Side-chain swaps in a minibinder against a glyoxalase-like domain protein

The target was the glyoxalase-like domain protein from Microbacterium laevaniformans.

Target sequence: MTVSNLKSITLFVADQDAALAFYAHKLGFTVRQDVSNGEHRWLEVVPQNAQTGVLLLRPFPGIQAGTARGIMLAVPDVETAATELREAGVEVSGPTQMPWGLEATFSDPDGNGFVLSAA

Starting binder sequence: GEERLRGLSRRERRRERRRERRRQNRNIARNLAQFYRHFSEGKDSPEERKELYRHLLRAAKAFFHDDPEAFELFLRLAQ

A model of the two together, with the target as the first chain:
């Protein structure tokens, strides 16, 4: 058996408008799908030119928003990306030199955690 | 998206948007059913499973109110 693709991951967020603003305007993701009816909104964003989407959904019963950790984002230059995020108002830790390279970390508004690393 | 619709007549644009919406609905229906199946396996009680199902059913009713094929797809896949 061969996996063809990582189709999407789901991140739970409390406020989908705030999440959209963060992912689209601060991280530069594009909107793959944004369908609403009443209180229900199916919101999916994707890094520009990437295949794997991020579903930004309100929590299901018993699920807490903001619990994802260790999501790695590839950037051309970690120092440049960290600077740009800080200029956009995002709190960023690092960059820190690790044995495998520079890493910087940040969270979305709900606390879902990301690691920036070199591509 | 919107660039695909450029150059089409108004009638053609409406038809293409309906097709795109139906494709989106089928994708949402499959994802909602997959969520039910995978998240319900982590629930220890019938009450928690019913609460999850009711939540996803409400979402399906809202998303597919004008697309009975997508709604039926959700029902079939969620069992």
């Amino acid at each position: 058996m061969t996996v063809s693709n990582l189709k999407s991951i789901t991140l739970f967020v409390a406020d989908q408008d705030a999440a959209l603003a963060f992912y689209a305007h601060k991280l530069g993701f594009t909107v793959r799908q944004d369908v609403s009816n009443g209180e229900h909104r199916w919101l999916e964003v994707v890094p520009q030119n990437a295949q794997t989407g991020v579903l930004l959904l309100r929590p299901f019963p018993g699920i807490q928003a903001g619990t994802a950790r260790g999501i790695m984002l590839a950037v051309p230059d970690v120092e440049t990306a960290a600077t740009e995020l800080r200029e956009a108002g995002v709190e960023v830790s690092g960059p820190t030199q690790m044995p495998w390279g520079l890493e910087a970390t940040f969270s979305d508004p709900d606390g879902n955690g990301f690691v920036l690393s070199a591509a | 998206g919107e660039e695909r619709l450029r150059g089409l007549s108004r009638r053609e644009r409406r038809r293409e948007r309906r097709r795109e919406r139906r494709r989106q609905n089928r994708n949402i229906a499959r994802n909602l059913a997959q969520f039910y199946r995978h998240f319900s396996e982590g629930k220890d009680s019938p009450e928690e499973r019913k609460e999850l199902y009711r939540h996803l059913l409400r979402a399906a009713k809202a998303f597919f109110h004008d697309d009975p094929e997508a709604f039926e797809l959700f029902l079939r896949l969620a069992q």

All structures and outcomes described here were computed rather than measured, and real binding may differ.

The first design carried Ala62→Leu, in the binder's third helix. The alanine lay against target His40, and its backbone hydrogen-bonded to target Asn37. With this swap, the binder ended up with weaker predicted binding. The leucine could not be placed reliably, but it may have been too bulky for such a close backbone approach. The starting binder remained the template, the best design so far and the basis for the next.

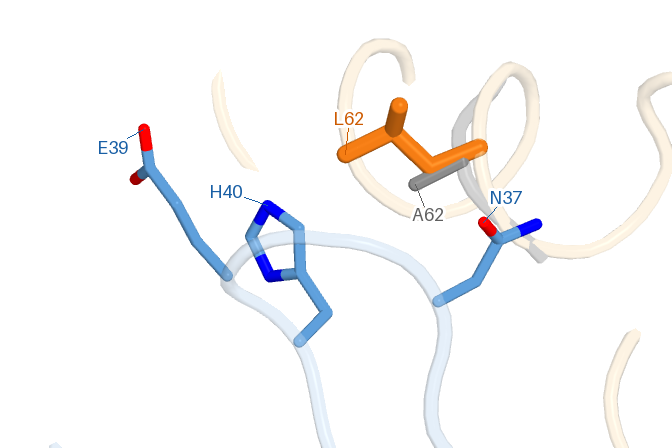
Ala62→Leu beside target Asn37, Glu39 and His40, with the old side chain gray, the new one orange and target residues blue. Here and below, any dashes link polar atoms that lie close in one sampled model; a bond that most other predictions lack is treated as absent in the text.

Phe39→Val, in the second helix, replaced a ring that rested on target Phe12, Phe60 and Ile63. The predicted effect was unfavorable, and the swap was dropped. No dependable binding geometry emerged; a short, branched valine probably could not span this hydrophobic patch.

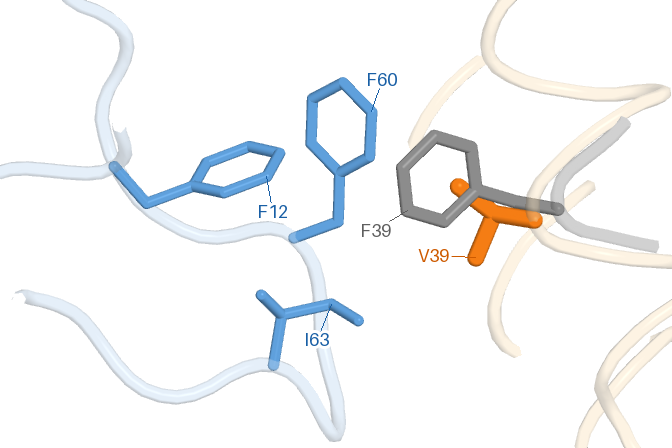
Phe39→Val with target Phe12, Phe60 and Ile63.

Arg58→Lys changed a third-helix residue that only grazed target His40. With it applied, binding was expected to stay about the same, and the template was kept. The lysine's placement was uncertain, but exchanging positive side chains at the rim plausibly altered little.

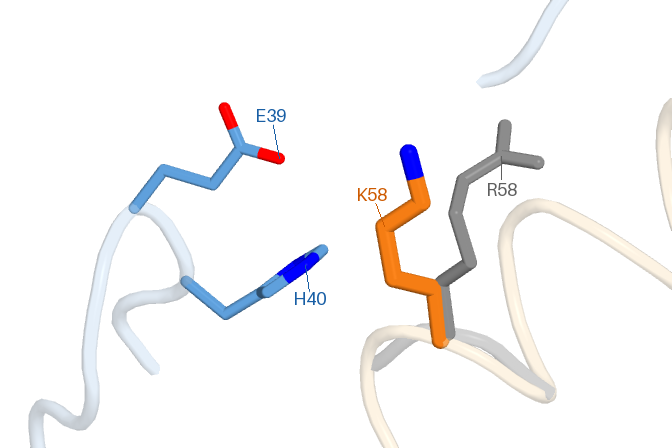
Arg58→Lys with target Glu39 and His40.

The next design combined Arg21→Lys + Phe35→Trp + Leu56→Val + Ala62→Lys. In the binder's second helix, Arg21 had no lasting contact, while Phe35 touched target Trp42, Leu57 and Phe60. In the third, Leu56 met target Phe60, and Ala62 met target Asn37 and His40. Relative to the template, predicted binding deteriorated, and the set was discarded. The complex was poorly defined. Crowding at binder position 62 would fit the earlier leucine result, though no single swap could be blamed.

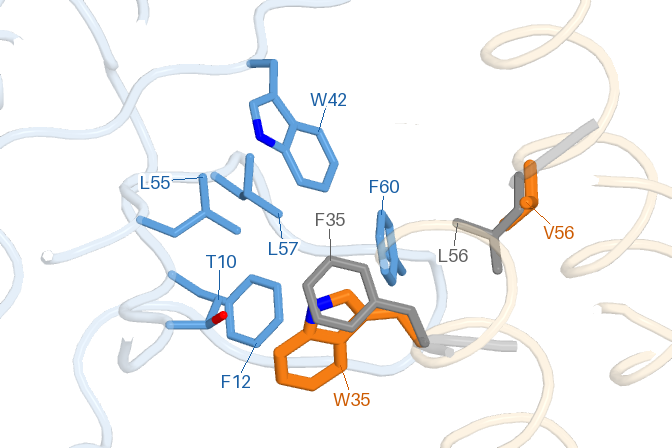
Phe35→Trp and Leu56→Val with target residues including Trp42, Leu57 and Phe60.

Ala59→Leu enlarged a third-helix residue that touched target His40. The prediction was a roughly equivalent binder, so alanine stayed. Leucine also touched only His40, suggesting that its extra bulk found no new partner.

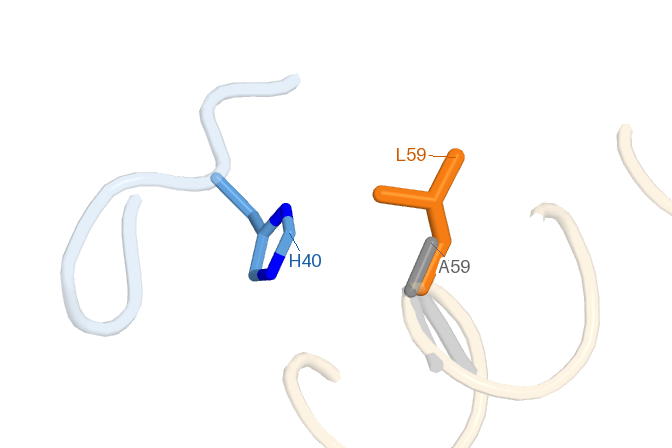
Ala59→Leu with target His40.

Leu56→His put a polar ring where leucine had leaned on target Phe60. Judged against the template, the computed effect was about neutral, and the swap was not adopted. Histidine still met Phe60, although binder Leu52 lost its contact with that ring. The position seemed to tolerate some polarity.

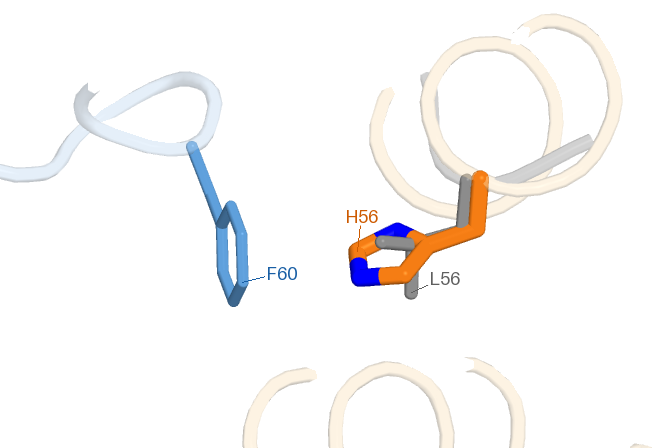
Leu56→His with target Phe60.

Gln24→Met altered a second-helix residue lying against target Gln33. The binder ended up predicted to bind about as well as before, and the template stood. Methionine's contacts could not be assigned, but the result suggested that the glutamine's amide contributed little.

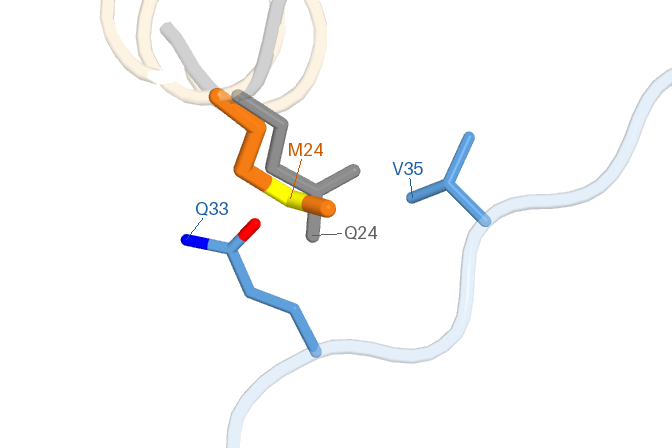
Gln24→Met with target Gln33 and Val35.

Ile28→Glu + Phe39→Val + Ala59→Ser + Ala62→Ser changed both contacting helices. Binder Ile28 had touched target Val35 and Trp42, and binder Phe39 the patch around target Phe12. Both alanines had touched target His40, with binder Ala62 also bonding to target Asn37. The modelled effect was unfavorable, and nothing was retained. No clear arrangement was found. Valine had already been detrimental alone, and the polar replacements may have further eroded hydrophobic packing.

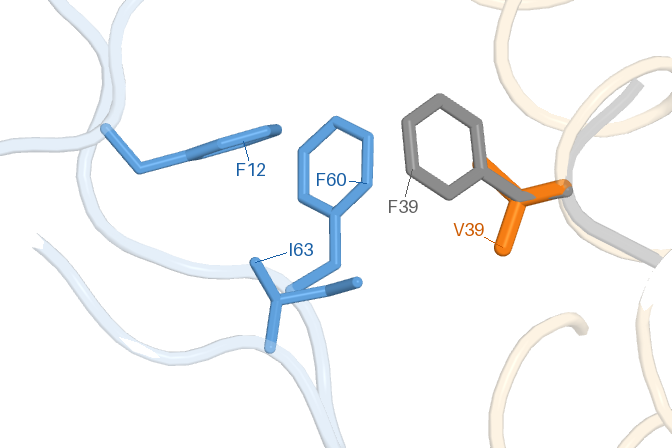
Phe39→Val, with the variant laid onto the template's pose, beside target Phe12, Phe60 and Ile63.

Phe63→Gln removed a third-helix ring that lay across target Val35, His40, Arg41 and Trp42. With this swap, the hold on the target was expected to weaken, so phenylalanine stayed. Glutamine's position was unresolved, but its amide was probably a poor match for the nonpolar surfaces of these strand residues.

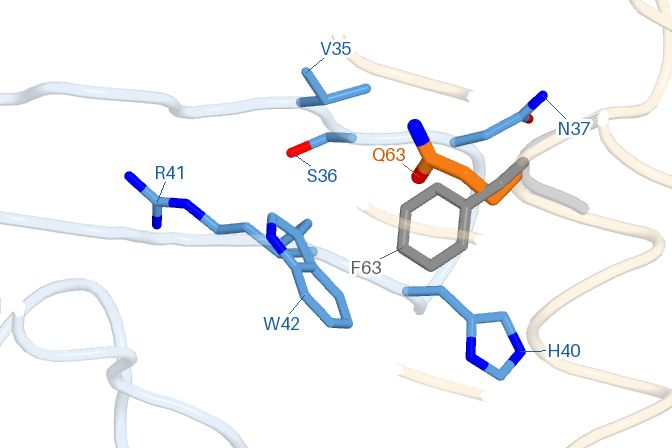
Phe63→Gln, with the variant laid onto the template's pose, near target Val35, His40, Arg41 and Trp42.

Ala59→Met lengthened the small side chain facing target His40. Relative to the template, predicted binding improved, and this design became the new template. Methionine kept the His40 contact and also reached target Trp42. Its flexible, unbranched chain, with a polarizable sulfur suited to aromatic rings, apparently extended where leucine had not.

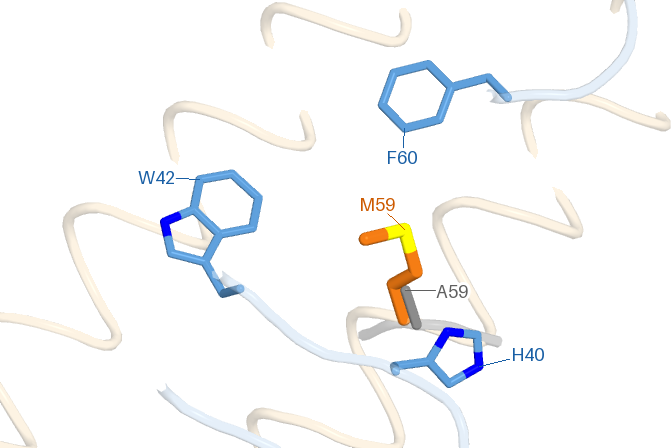
Ala59→Met with target His40, Trp42 and Phe60.

Gln24→Leu + Ile28→Val + Met59→His + Ala62→Glu followed. In the template, the glutamine touched target Gln33, the isoleucine target Trp42, the methionine target His40 and Trp42, and the alanine target Asn37 and His40. The computed verdict was an impaired binder, and the template was unchanged. Without a trustworthy structure the cause stayed open, though losing methionine's reach and enlarging the alanine were both plausible costs.

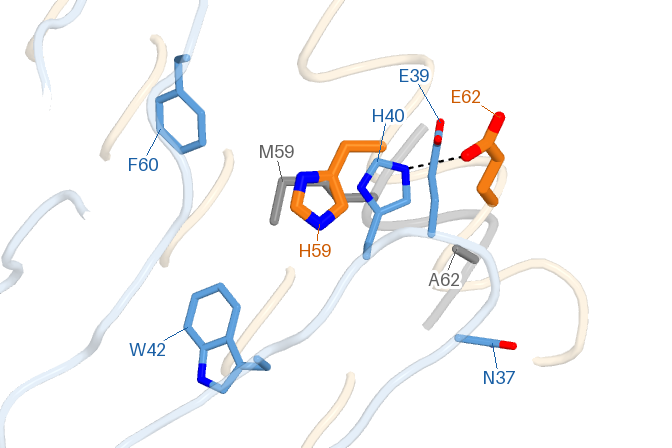
Ala62→Glu and Met59→His with target residues including Asn37, Glu39, His40 and Trp42.

Phe63→Glu put a negative charge in place of the ring covering target Val35, His40, Arg41 and Trp42. The effect on predicted binding was a large reduction, and the swap was rejected. The complex could not be modelled with confidence. Burying a carboxylate means stripping away tightly held water, a cost that nearby target Arg41 apparently did not repay.

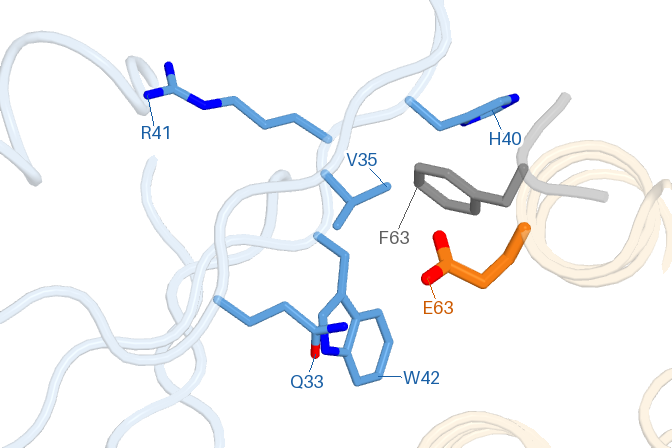
Phe63→Glu with target Gln33, Val35, His40, Arg41 and Trp42.

Another design joined Ile28→Ala + Lys43→Ser + Leu56→Ile + Met59→Leu. The lysine, in a binder loop, had hydrogen-bonded to the backbone of target Pro61. The isoleucine had touched target Trp42, the leucine target Phe60, and the methionine target His40 and Trp42. The binder ended up with far weaker predicted binding, and none of the swaps was kept. The new contacts were uncertain. Thinner packing around Trp42 and loss of the loop's hydrogen bond may have compounded each other.

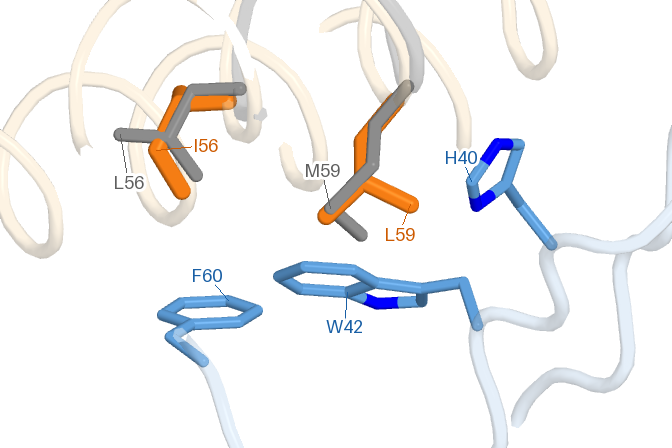
Met59→Leu and Leu56→Ile with target His40, Trp42 and Phe60.

Phe63→Leu exchanged the ring on target Val35, His40, Arg41 and Trp42 for a smaller aliphatic group. The predicted effect was favorable, and the swap joined Met59 in the template. Leucine kept target Val35 and His40, gained Ser36, and gave up Arg41 and Trp42. Together with the glutamine and glutamate results, this suggested that the site needed nonpolar character but not a ring. The contacts alone did not explain leucine's advantage over phenylalanine.

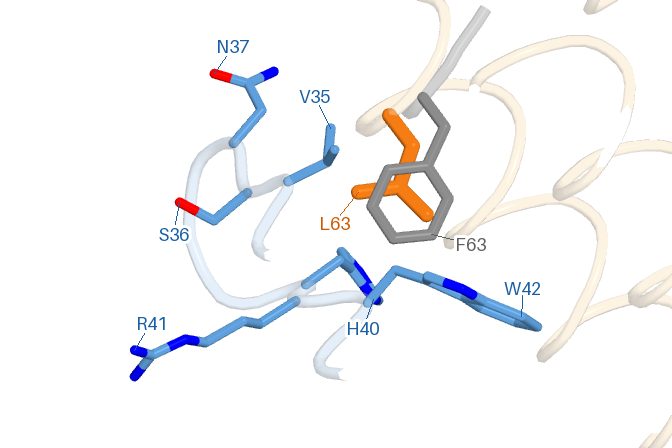
Phe63→Leu with target residues including Val35, Ser36, His40 and Trp42.

Asn27→Glu + Phe39→Tyr + Gly42→Arg + His55→Tyr came next. Asn27 and Gly42, in the binder's second helix, had no persistent target partners. The phenylalanine touched target Phe12, Phe60 and Ile63, and the histidine, in the third helix, touched target Phe60 and Pro61. With these swaps applied, binding was expected to strengthen, and all were carried into the template.

Binder Glu27 formed a salt bridge with target Lys7. Binder Tyr39 preserved the old ring's contacts, while binder Tyr55 kept the histidine's and added target His40. Binder Arg42 found no steady partner, and the unchanged binder Phe35 now also met target Thr10. The charge pair and the larger ring at position 55 were plausible contributors, but no swap was tested alone.

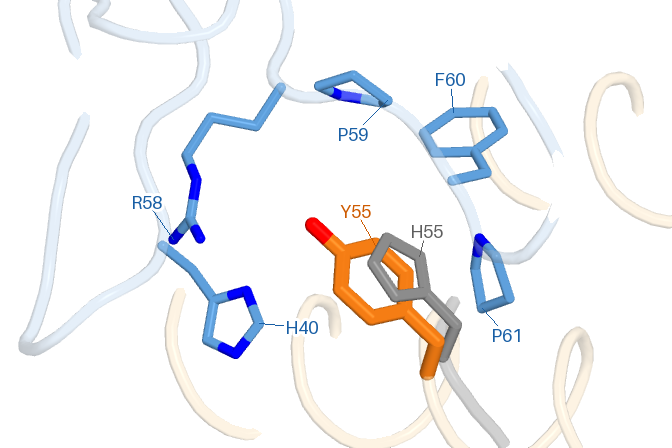
His55→Tyr with target residues including His40, Phe60 and Pro61.

Gln24→Asn + Leu32→His + Tyr39→Phe + Ala62→Tyr was built on that template. The glutamine only brushed target Gln33, and the second-helix leucine rested on target Trp42. The tyrosine covered target Phe12, Phe60 and Ile63, and the alanine still met target Asn37 and His40. Predicted binding deteriorated sharply, and the swaps were dropped. No reliable geometry was obtained. Since phenylalanine had served at position 39 before, the likelier causes were a bulky ring at 62 and a polar one at 32.

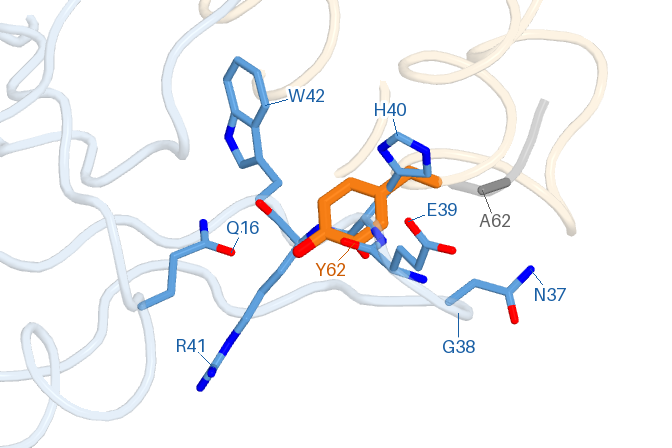
Ala62→Tyr, with the variant laid onto the template's pose, near target Asn37, Gly38, Glu39 and His40.

The best design overall therefore carried Asn27→Glu + Phe39→Tyr + Gly42→Arg + His55→Tyr + Ala59→Met + Phe63→Leu. It was predicted to bind far better than the starting binder, and its interface was modelled with confidence.

Final binder sequence: GEERLRGLSRRERRRERRRERRRQNREIARNLAQFYRHYSERKDSPEERKELYRYLLRMAKALFHDDPEAFELFLRLAQ

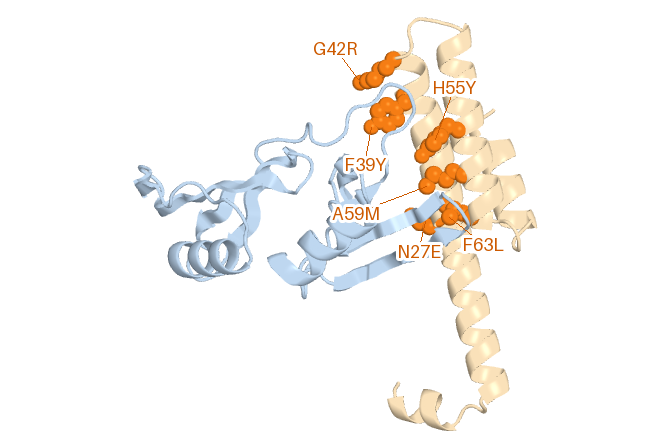
The whole final complex, with the target pale blue, the binder pale orange and the side chains that differ from the start as orange spheres.

The predictions favored a largely hydrophobic face on the binder's second and third helices, fitted around target His40, Trp42 and Phe60. Binder Ile28, Asn31, Leu32 and Phe35 gathered on target Trp42, and a long, flexible methionine at 59 linked that ring with target His40. Aromatic residues at binder positions 35, 39 and 55, supported by Leu52 and Leu56, surrounded target Phe60, while leucine was the best residue tried at 63. Polar contacts completed the interface: binder Glu27 with target Lys7, binder Lys43 with the backbone of target Pro61, and the backbone of binder Ala62 with target Asn37.

On the binder, the predictions disfavored shrinking the ring at 39 to valine and placing a polar or, especially, an acidic side chain at 63. Single swaps at 24, 56 and 58 made little difference. At 62, every design with a larger residue was predicted to bind worse, although only leucine was tested alone, so alanine remained the favored choice.